# Shaping a minibinder against a DUF1798 family protein

A phenylalanine in a surface loop is the landmark of this site on a DUF1798 family protein. The starting design, a 67-residue helical minibinder, gathers nonpolar side chains around its ring. Every structure and effect described here is computed, and none is measured.

Target sequence: MLQQCIESLMNDIIRIEHYFKASKDGQQFNFVMDIQPFTEKVDKHLSMLENYKVQVISLPLMNEKKYQLMIAHIKDLSVSCFFSKTSKKVFIDQFKAVKHELHYLNRMINT

Starting binder sequence: QSEKQEALRALLEYIREEIYEHPELQSEEHMVAMIAVLRKLKDGKMTAEEAREALEEIVEEAKEEAQ

The predicted pose of the binder on its target:
């Protein structure tokens, strides 16, 4: 269901923020044990959302371009969150945009 | 889907074996590149053969940098 897709992605961005803070605190992450499994899960959630693309882009404050940008940002964040050299400004700007979009979608589907 | 999933599994096994033999593959640069290749396969922008060749190139570059 679309609601479950949105909830899964909202949980993913919570984990993304956690990983970002941990990476800035010096935690190192393993490709096999941490990074690839997480990015695979995020990618699966994004592929499930794609089944509802037409419904999503039909919402008043959505369109094809915003949808694709949100997808691209989530993909980027799911990787960049693991590395301490990631710009805090760039990460926070992208994270806030995605969070805003996901919260909008969540509000619209709960009616 | 089944074919794409089996290709992904084979590529992940290849990566797992190469990381075991060559831990230097776990640099940020190489890990980002490997994720990008896996994503292109999942998105249909690379065939399994193209993705395998791209991963082999990443591994070769990492081996050369380690020498």
């Amino acid at each position: 269901m679309l609601q479950q897709c949105i909830e899964s992605l909202m949980n993913d961005i919570i984990r993304i923020e956690h990983y970002f803070k941990a990476s800035k605190d010096g935690q190192q992450f393993n490709f096999v044990m941490d990074i690839q499994p997480f990015t695979e899960k995020v990618d699966k959630h994004l592929s499930m959302l794609e089944n509802y693309k037409v419904q999503v882009i039909s919402l008043p404050l959505m369109n094809e371009k915003k949808y694709q940008l949100m997808i691209a940002h989530i993909k980027d964040l799911s990787v960049s969150c693991f590395f301490s050299k990631t710009s805090k400004k760039v990460f926070i700007d992208q994270f806030k945009a995605v969070k805003h979009e996901l919260h909008y979608l969540n509000r619209m589907i709960n009616t | 889907q089944s074919e794409k999933q089996e290709a992904l599994r084979a590529l992940l096994e290849y990566i797992r074996e190469e990381i075991y033999e060559h831990p230097e593959l776990q640099s940020e640069e190489h890990m980002v590149a490997m994720i990008a290749v896996l994503r292109k396969l999942k998105d249909g922008k690379m065939t399994a053969e193209e993705a395998r060749e791209a991963l082999e190139e990443i591994v070769e570059e990492a081996k050369e940098e380690a020498q």

That phenylalanine is target F31, met by binder I15 and I19 on helix 1 and M31, M34 and I35 on helix 2. Helix 2 also reaches target F83 at one end and the charged target residues E40, D43 and K75 at the other. Each step mutates the binder and compares it with the baseline, the best design so far.

## Helix 1 beside target Q36

The first step, L12Y, replaces a helix 1 leucine that rests against target Q36. The variant scores level with the baseline and is not kept. Tyrosine still meets Q36 and extends to target E40, so there appears to be room for a ring, though no reward for it.

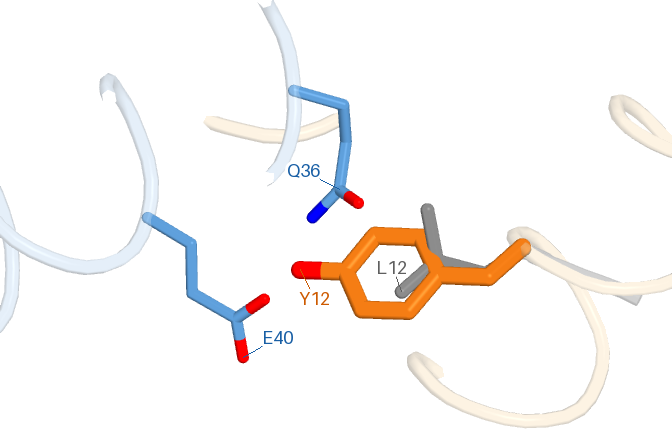
L12Y beside target Q36 and E40, with the old side chain gray, the new one orange and the target's residues blue. In every panel, a dashed line is a polar contact in that particular model; the description keeps to bonds found in a majority of the models.

L8R and L12H alter the same leucine and its helix 1 neighbor L8, which grazes target E40. The pair is predicted to weaken binding greatly. Arginine forms a salt bridge with E40 and histidine a hydrogen bond, but binder K42 loses its bridges to target E40 and D43. The new polar groups may simply compete with an existing partner.

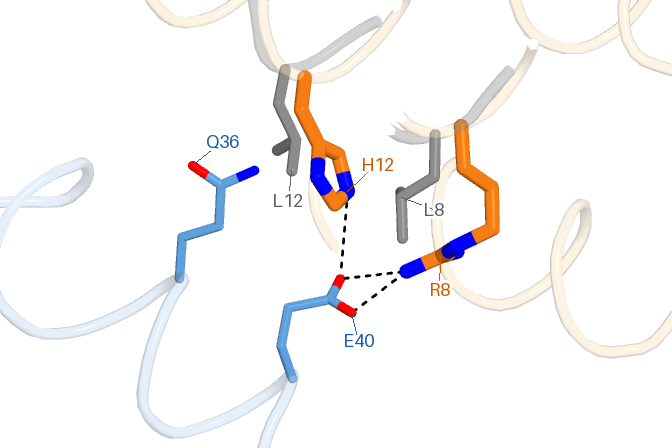
L8R and L12H with target Q36 and E40.

Next, L12E accompanies L38V, which shortens a helix 2 leucine lying just within reach of target F31 and Q36. Together they are predicted to destabilize the complex severely. The glutamate sits near target E40, where like charges probably repel, while valine only brushes E40. Either mutation could contribute.

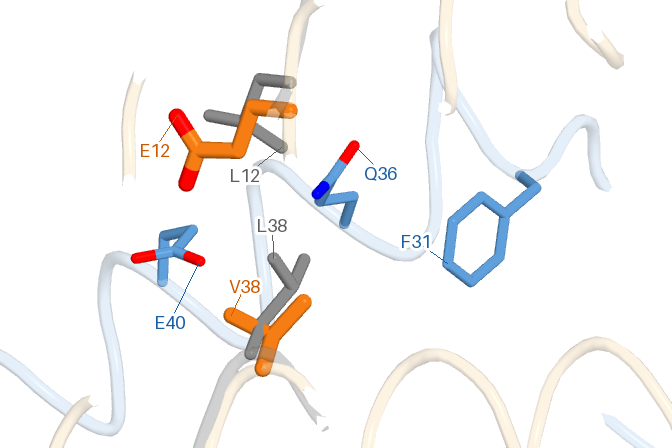
L12E and L38V near target F31, Q36 and E40.

## The rim and center of the F31 patch

I19Y changes a helix 1 contact with target F31. Its partner, R39Y, removes a helix 2 arginine that bridges to target D43 and hydrogen-bonds to target S78 and the K75 backbone. This variant scores far below the baseline. It has no reliable modelled placement, so new contacts cannot be read, but tyrosine could hardly reproduce the arginine's charge and bonding pattern.

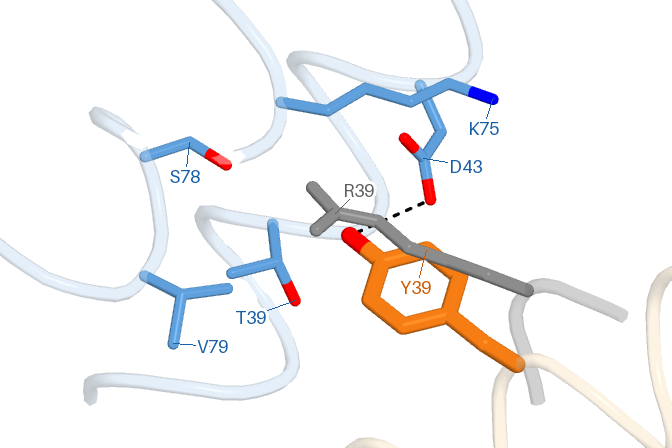
R39Y with target T39, D43, K75, S78 and V79.

Q26, in the binder's loop, hydrogen-bonds to target N30 and the F31 backbone. Q26N shortens it, while L38F enlarges the leucine at the edge of F31. The combination is expected to hurt. Phenylalanine does settle against F31, but asparagine makes no lasting contact, probably because its amide falls one carbon short.

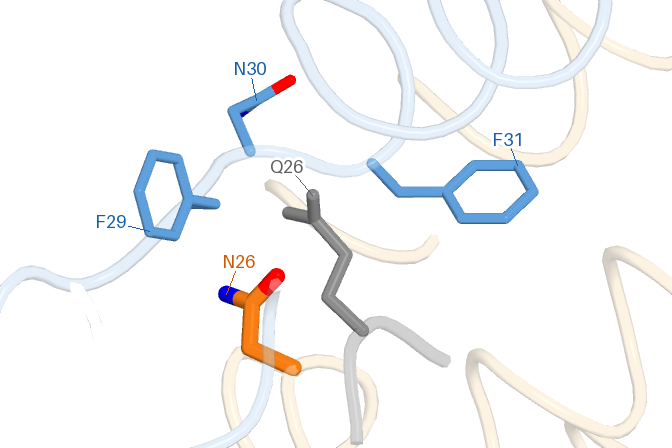
Q26N near target F29, N30 and F31.

M31V acts on the helix 2 methionine lying among target F31, I35 and F83. It is predicted to strengthen binding and becomes the new baseline. Valine keeps those partners, while binder I35 gains target T39 and V79, and binder L38 closes onto F31. A compact side chain may let the helix sit closer, outweighing losses that include binder Q26's bond to target N30.

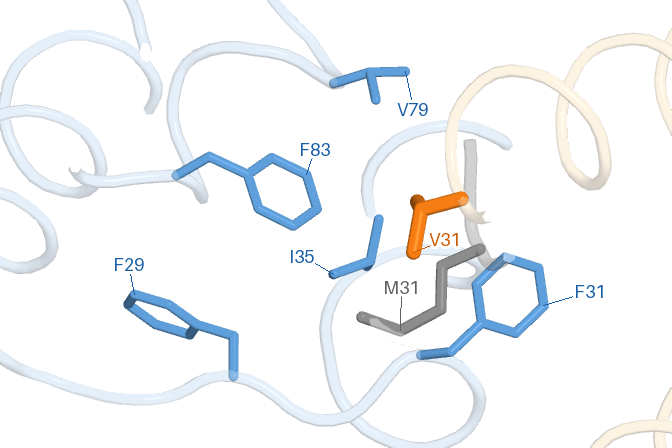
M31V among target F29, F31, I35, V79 and F83.

L12I and I15M reshape the helix 1 residues touching target Q36 and F31, respectively. They are predicted to diminish binding. Each replacement keeps its partner, and binder Y20 picks up target N30 and M33, but binder L38 leaves F31. A small shift in fit is plausible, though the contacts do not settle the cause.

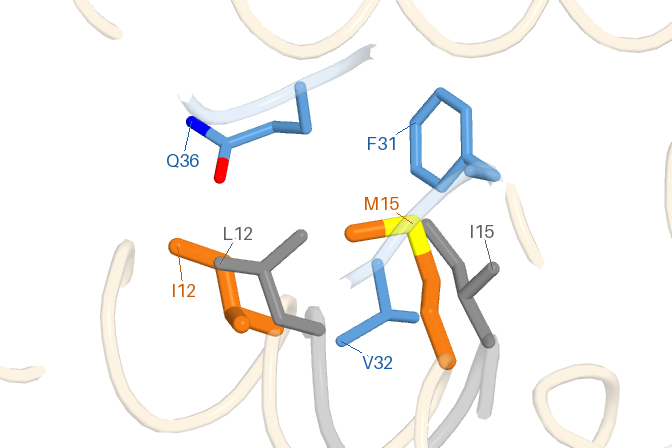
L12I and I15M with target F31, V32 and Q36.

V31I adds a carbon to the valine nestled among target F31, I35 and F83. The result scores below the baseline. Isoleucine touches the same residues, yet the contacts that binder I35 and L38 gained with valine disappear. Since methionine also lacks them, the larger side chains seem to prop the helix away from the target.

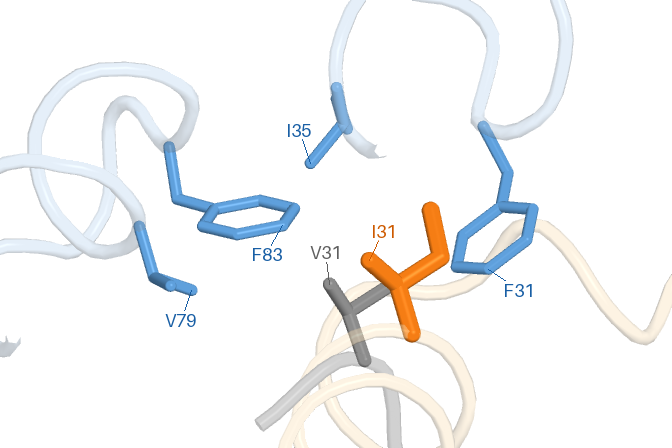
V31I among target F31, I35, V79 and F83.

## Polar contacts around the nonpolar patch

Q26F replaces the loop glutamine, which still hydrogen-bonds to the target F31 backbone. A large loss of binding is predicted. The phenylalanine side chain cannot make that bond and finds no stable contact in exchange. This single mutation suggests that the glutamine's amide helps anchor the loop.

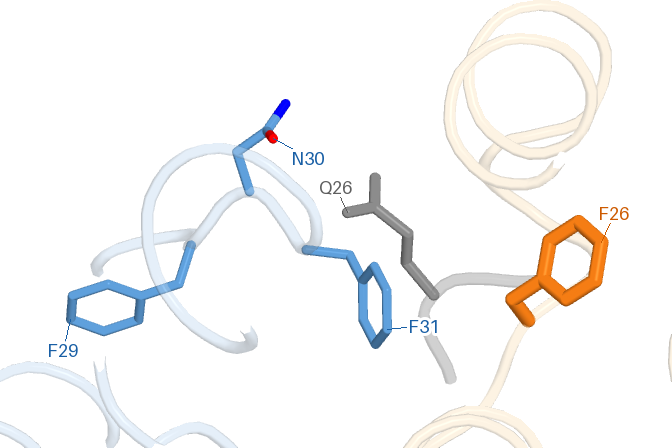
Q26F near target F29, N30 and F31.

R39E reverses the charge of the arginine that engages target D43, K75 and S78. On its own, it is predicted to destabilize the complex greatly. The salt bridge and hydrogen bonds vanish, leaving an acid beside target D43, and binder I19 loses target F31. Repulsion and lost bonding probably disturb the fit well beyond this position.

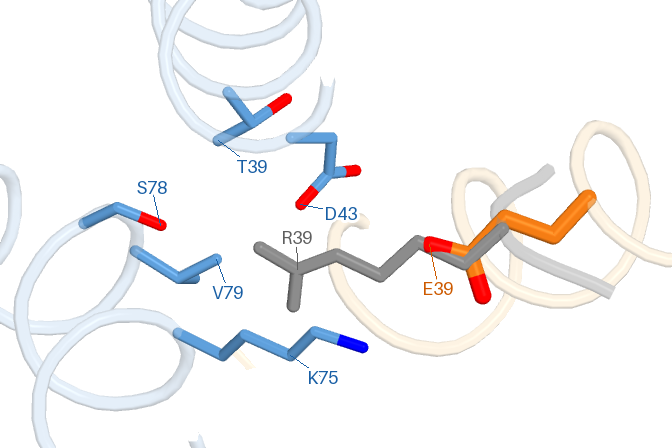
R39E with target T39, D43, K75, S78 and V79.

Q26A trims the glutamine bonded to the target F31 backbone, and E28D shortens a helix 2 glutamate resting on target F83. The pair is expected to hurt badly. Aspartate keeps F83 and forms a salt bridge with target K85, but alanine merely skims F83. Loss of the backbone bond is a likely cause, consistent with the other replacements of Q26.

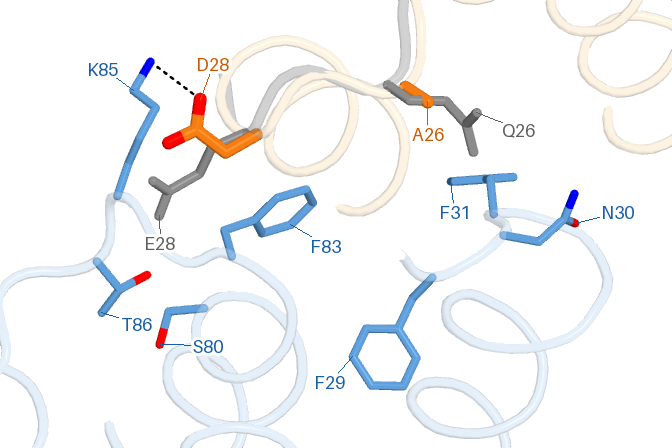
Q26A and E28D with target F29, N30, F31, S80, F83, K85 and T86.

## The nonpolar faces of the helices

I19F and I35W put rings in place of isoleucines that touch target F31; binder I35 also meets target Q36, T39 and V79. The variant scores far below the baseline, and its position on the target is uncertain. Crowding is a reasonable guess, but neither ring is tested alone.

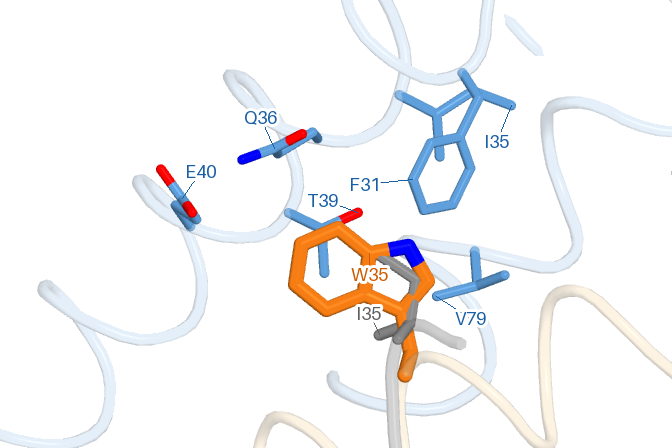
I35W among target F31, I35, Q36, T39, E40 and V79.

L12F enlarges the leucine against target Q36, while V32A trims a helix 2 valine in slight contact with target V79. These mutations are predicted to weaken binding sharply. Phenylalanine reaches target F31 and V32 as well as Q36, alanine still grazes V79, and binder L38 loses F31. Tyrosine was tolerated at position 12, so bulk alone is a poor explanation, and the cause remains unclear.

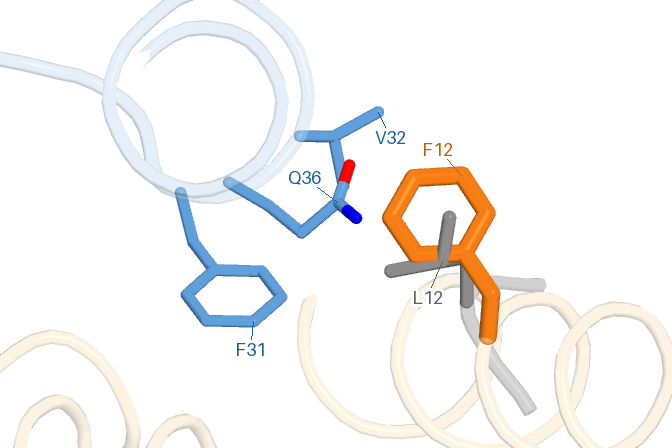
L12F with target F31, V32 and Q36.

## The edges near target F83 and E40

L12V shortens the leucine against target Q36, and E28Q neutralizes the glutamate on target F83. The pair is predicted to boost binding, and both mutations enter the baseline. Each keeps its partner, and glutamine adds a hydrogen bond to target T86. Farther along helix 2, binder K42 regains its salt bridge to target E40 and binder D43 its bridge to target K75, although binder L38 leaves target F31. The added polar contacts may explain the gain, which cannot be assigned to either mutation.

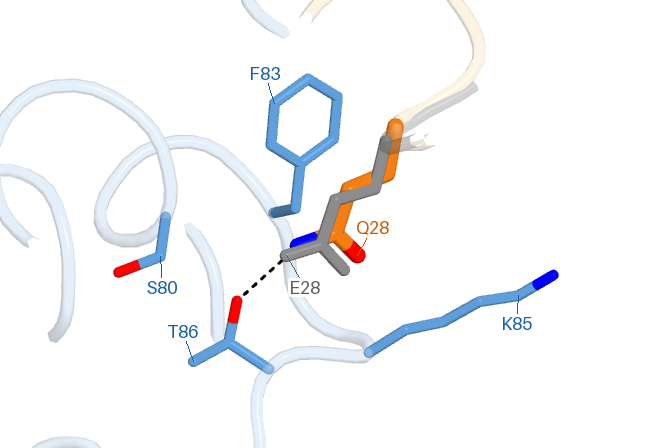
E28Q beside target S80, F83, K85 and T86.

M34Q makes a helix 2 contact with target F31 polar, and R39K swaps the arginine at target D43, K75 and S78 for lysine. Binding is predicted to diminish greatly, and no dependable bound arrangement emerges. Lysine keeps the charge but lacks arginine's broad hydrogen-bonding head, while glutamine offers the F31 ring less nonpolar surface. Either could be responsible.

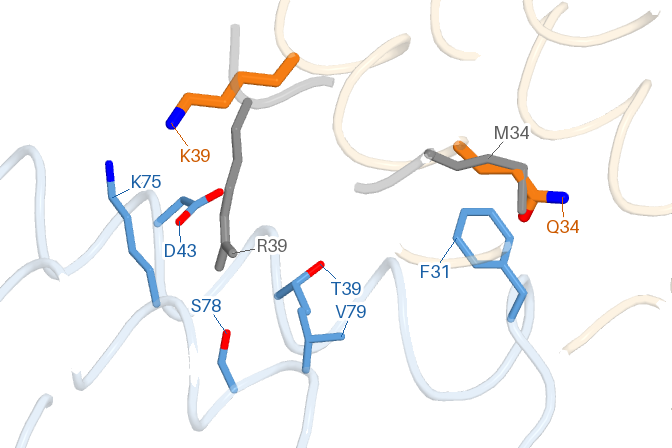
M34Q and R39K with target F31, T39, D43, K75, S78 and V79.

R16K changes a helix 1 arginine lying against target V32, and Q28N shortens the glutamine that meets target F83 and T86. Together they are expected to hurt. Lysine retains V32 and asparagine retains F83, but the bond to T86 is gone. Shorter reach at position 28 may matter, though R16K could share the cost.

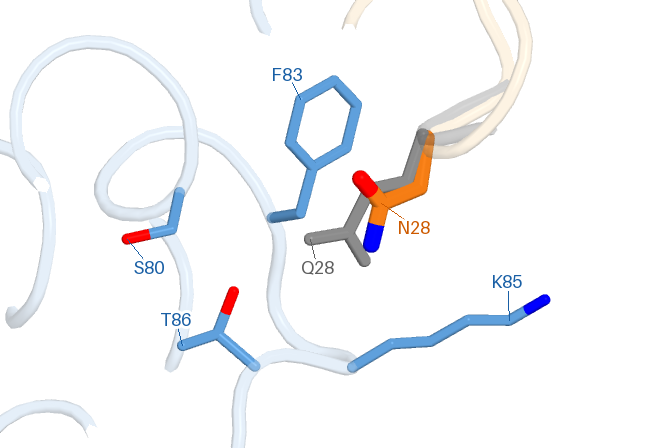
Q28N beside target S80, F83, K85 and T86.

Q5R and E17K add positive charge at helix 1 positions that have no persistent contact with the target. Predicted binding is essentially unchanged, and the baseline stands. Neither new side chain finds a partner, which suggests that charge placed away from the interface does little here.

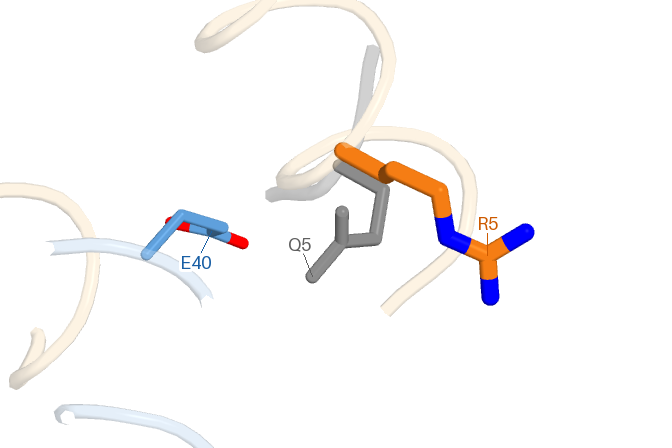
Q5R with target E40.

Q28M replaces the glutamine touching target F83 and T86 with a nonpolar side chain of similar length. It scores about the same as the baseline and is not adopted. Methionine gives up the T86 bond but lies along target S80, F83 and K85, and binder E29 gains a salt bridge to K85. These contacts apparently compensate, so the hydrogen bond seems replaceable.

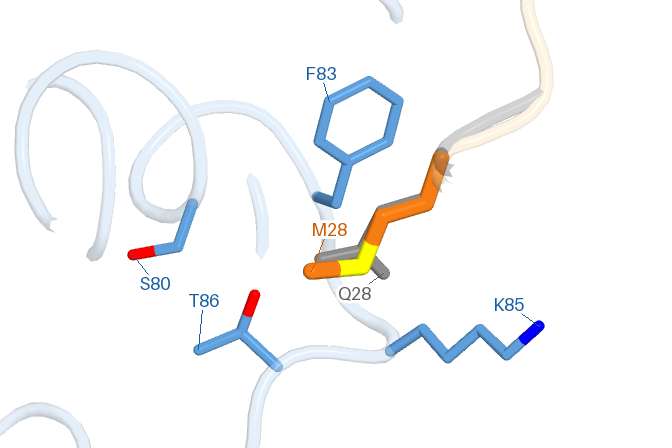
Q28M beside target S80, F83, K85 and T86.

## The resulting complex

The best design carries L12V, E28Q and M31V. It scores far above the starting design, and its interface is predicted with confidence.

Final binder sequence: QSEKQEALRALVEYIREEIYEHPELQSQEHVVAMIAVLRKLKDGKMTAEEAREALEEIVEEAKEEAQ

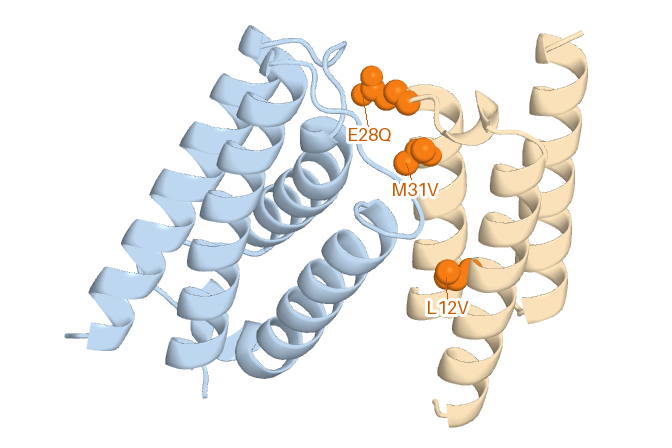
The whole final complex, with the target pale blue, the binder pale orange and the side chains that differ from the start as orange spheres.

## What this target wants from a binder

The predictions favor a close aliphatic surround for target F31, supplied by binder I15, I19, V31, M34 and I35. Position 31 does best with valine, ahead of both methionine and isoleucine. Rings at positions 19 and 35 deserve caution, although they appear only in paired mutations.

The models also favor glutamine at binder position 26, reaching the target F31 backbone, and arginine at 39, engaging target D43, K75 and S78. Every variant replacing either scores lower. Binder K42 and D43 extend the charge pairing, the former to target E40 and D43 and the latter to target K75.

The edges are more permissive. Binder position 28 accepts glutamine or methionine against target F83, whereas designs with shorter side chains there fare worse. Position 12 accommodates leucine, tyrosine or valine beside target Q36. The predictions argue against placing acids next to target E40 or D43, and against giving up the loop's backbone hydrogen bond for extra contact elsewhere.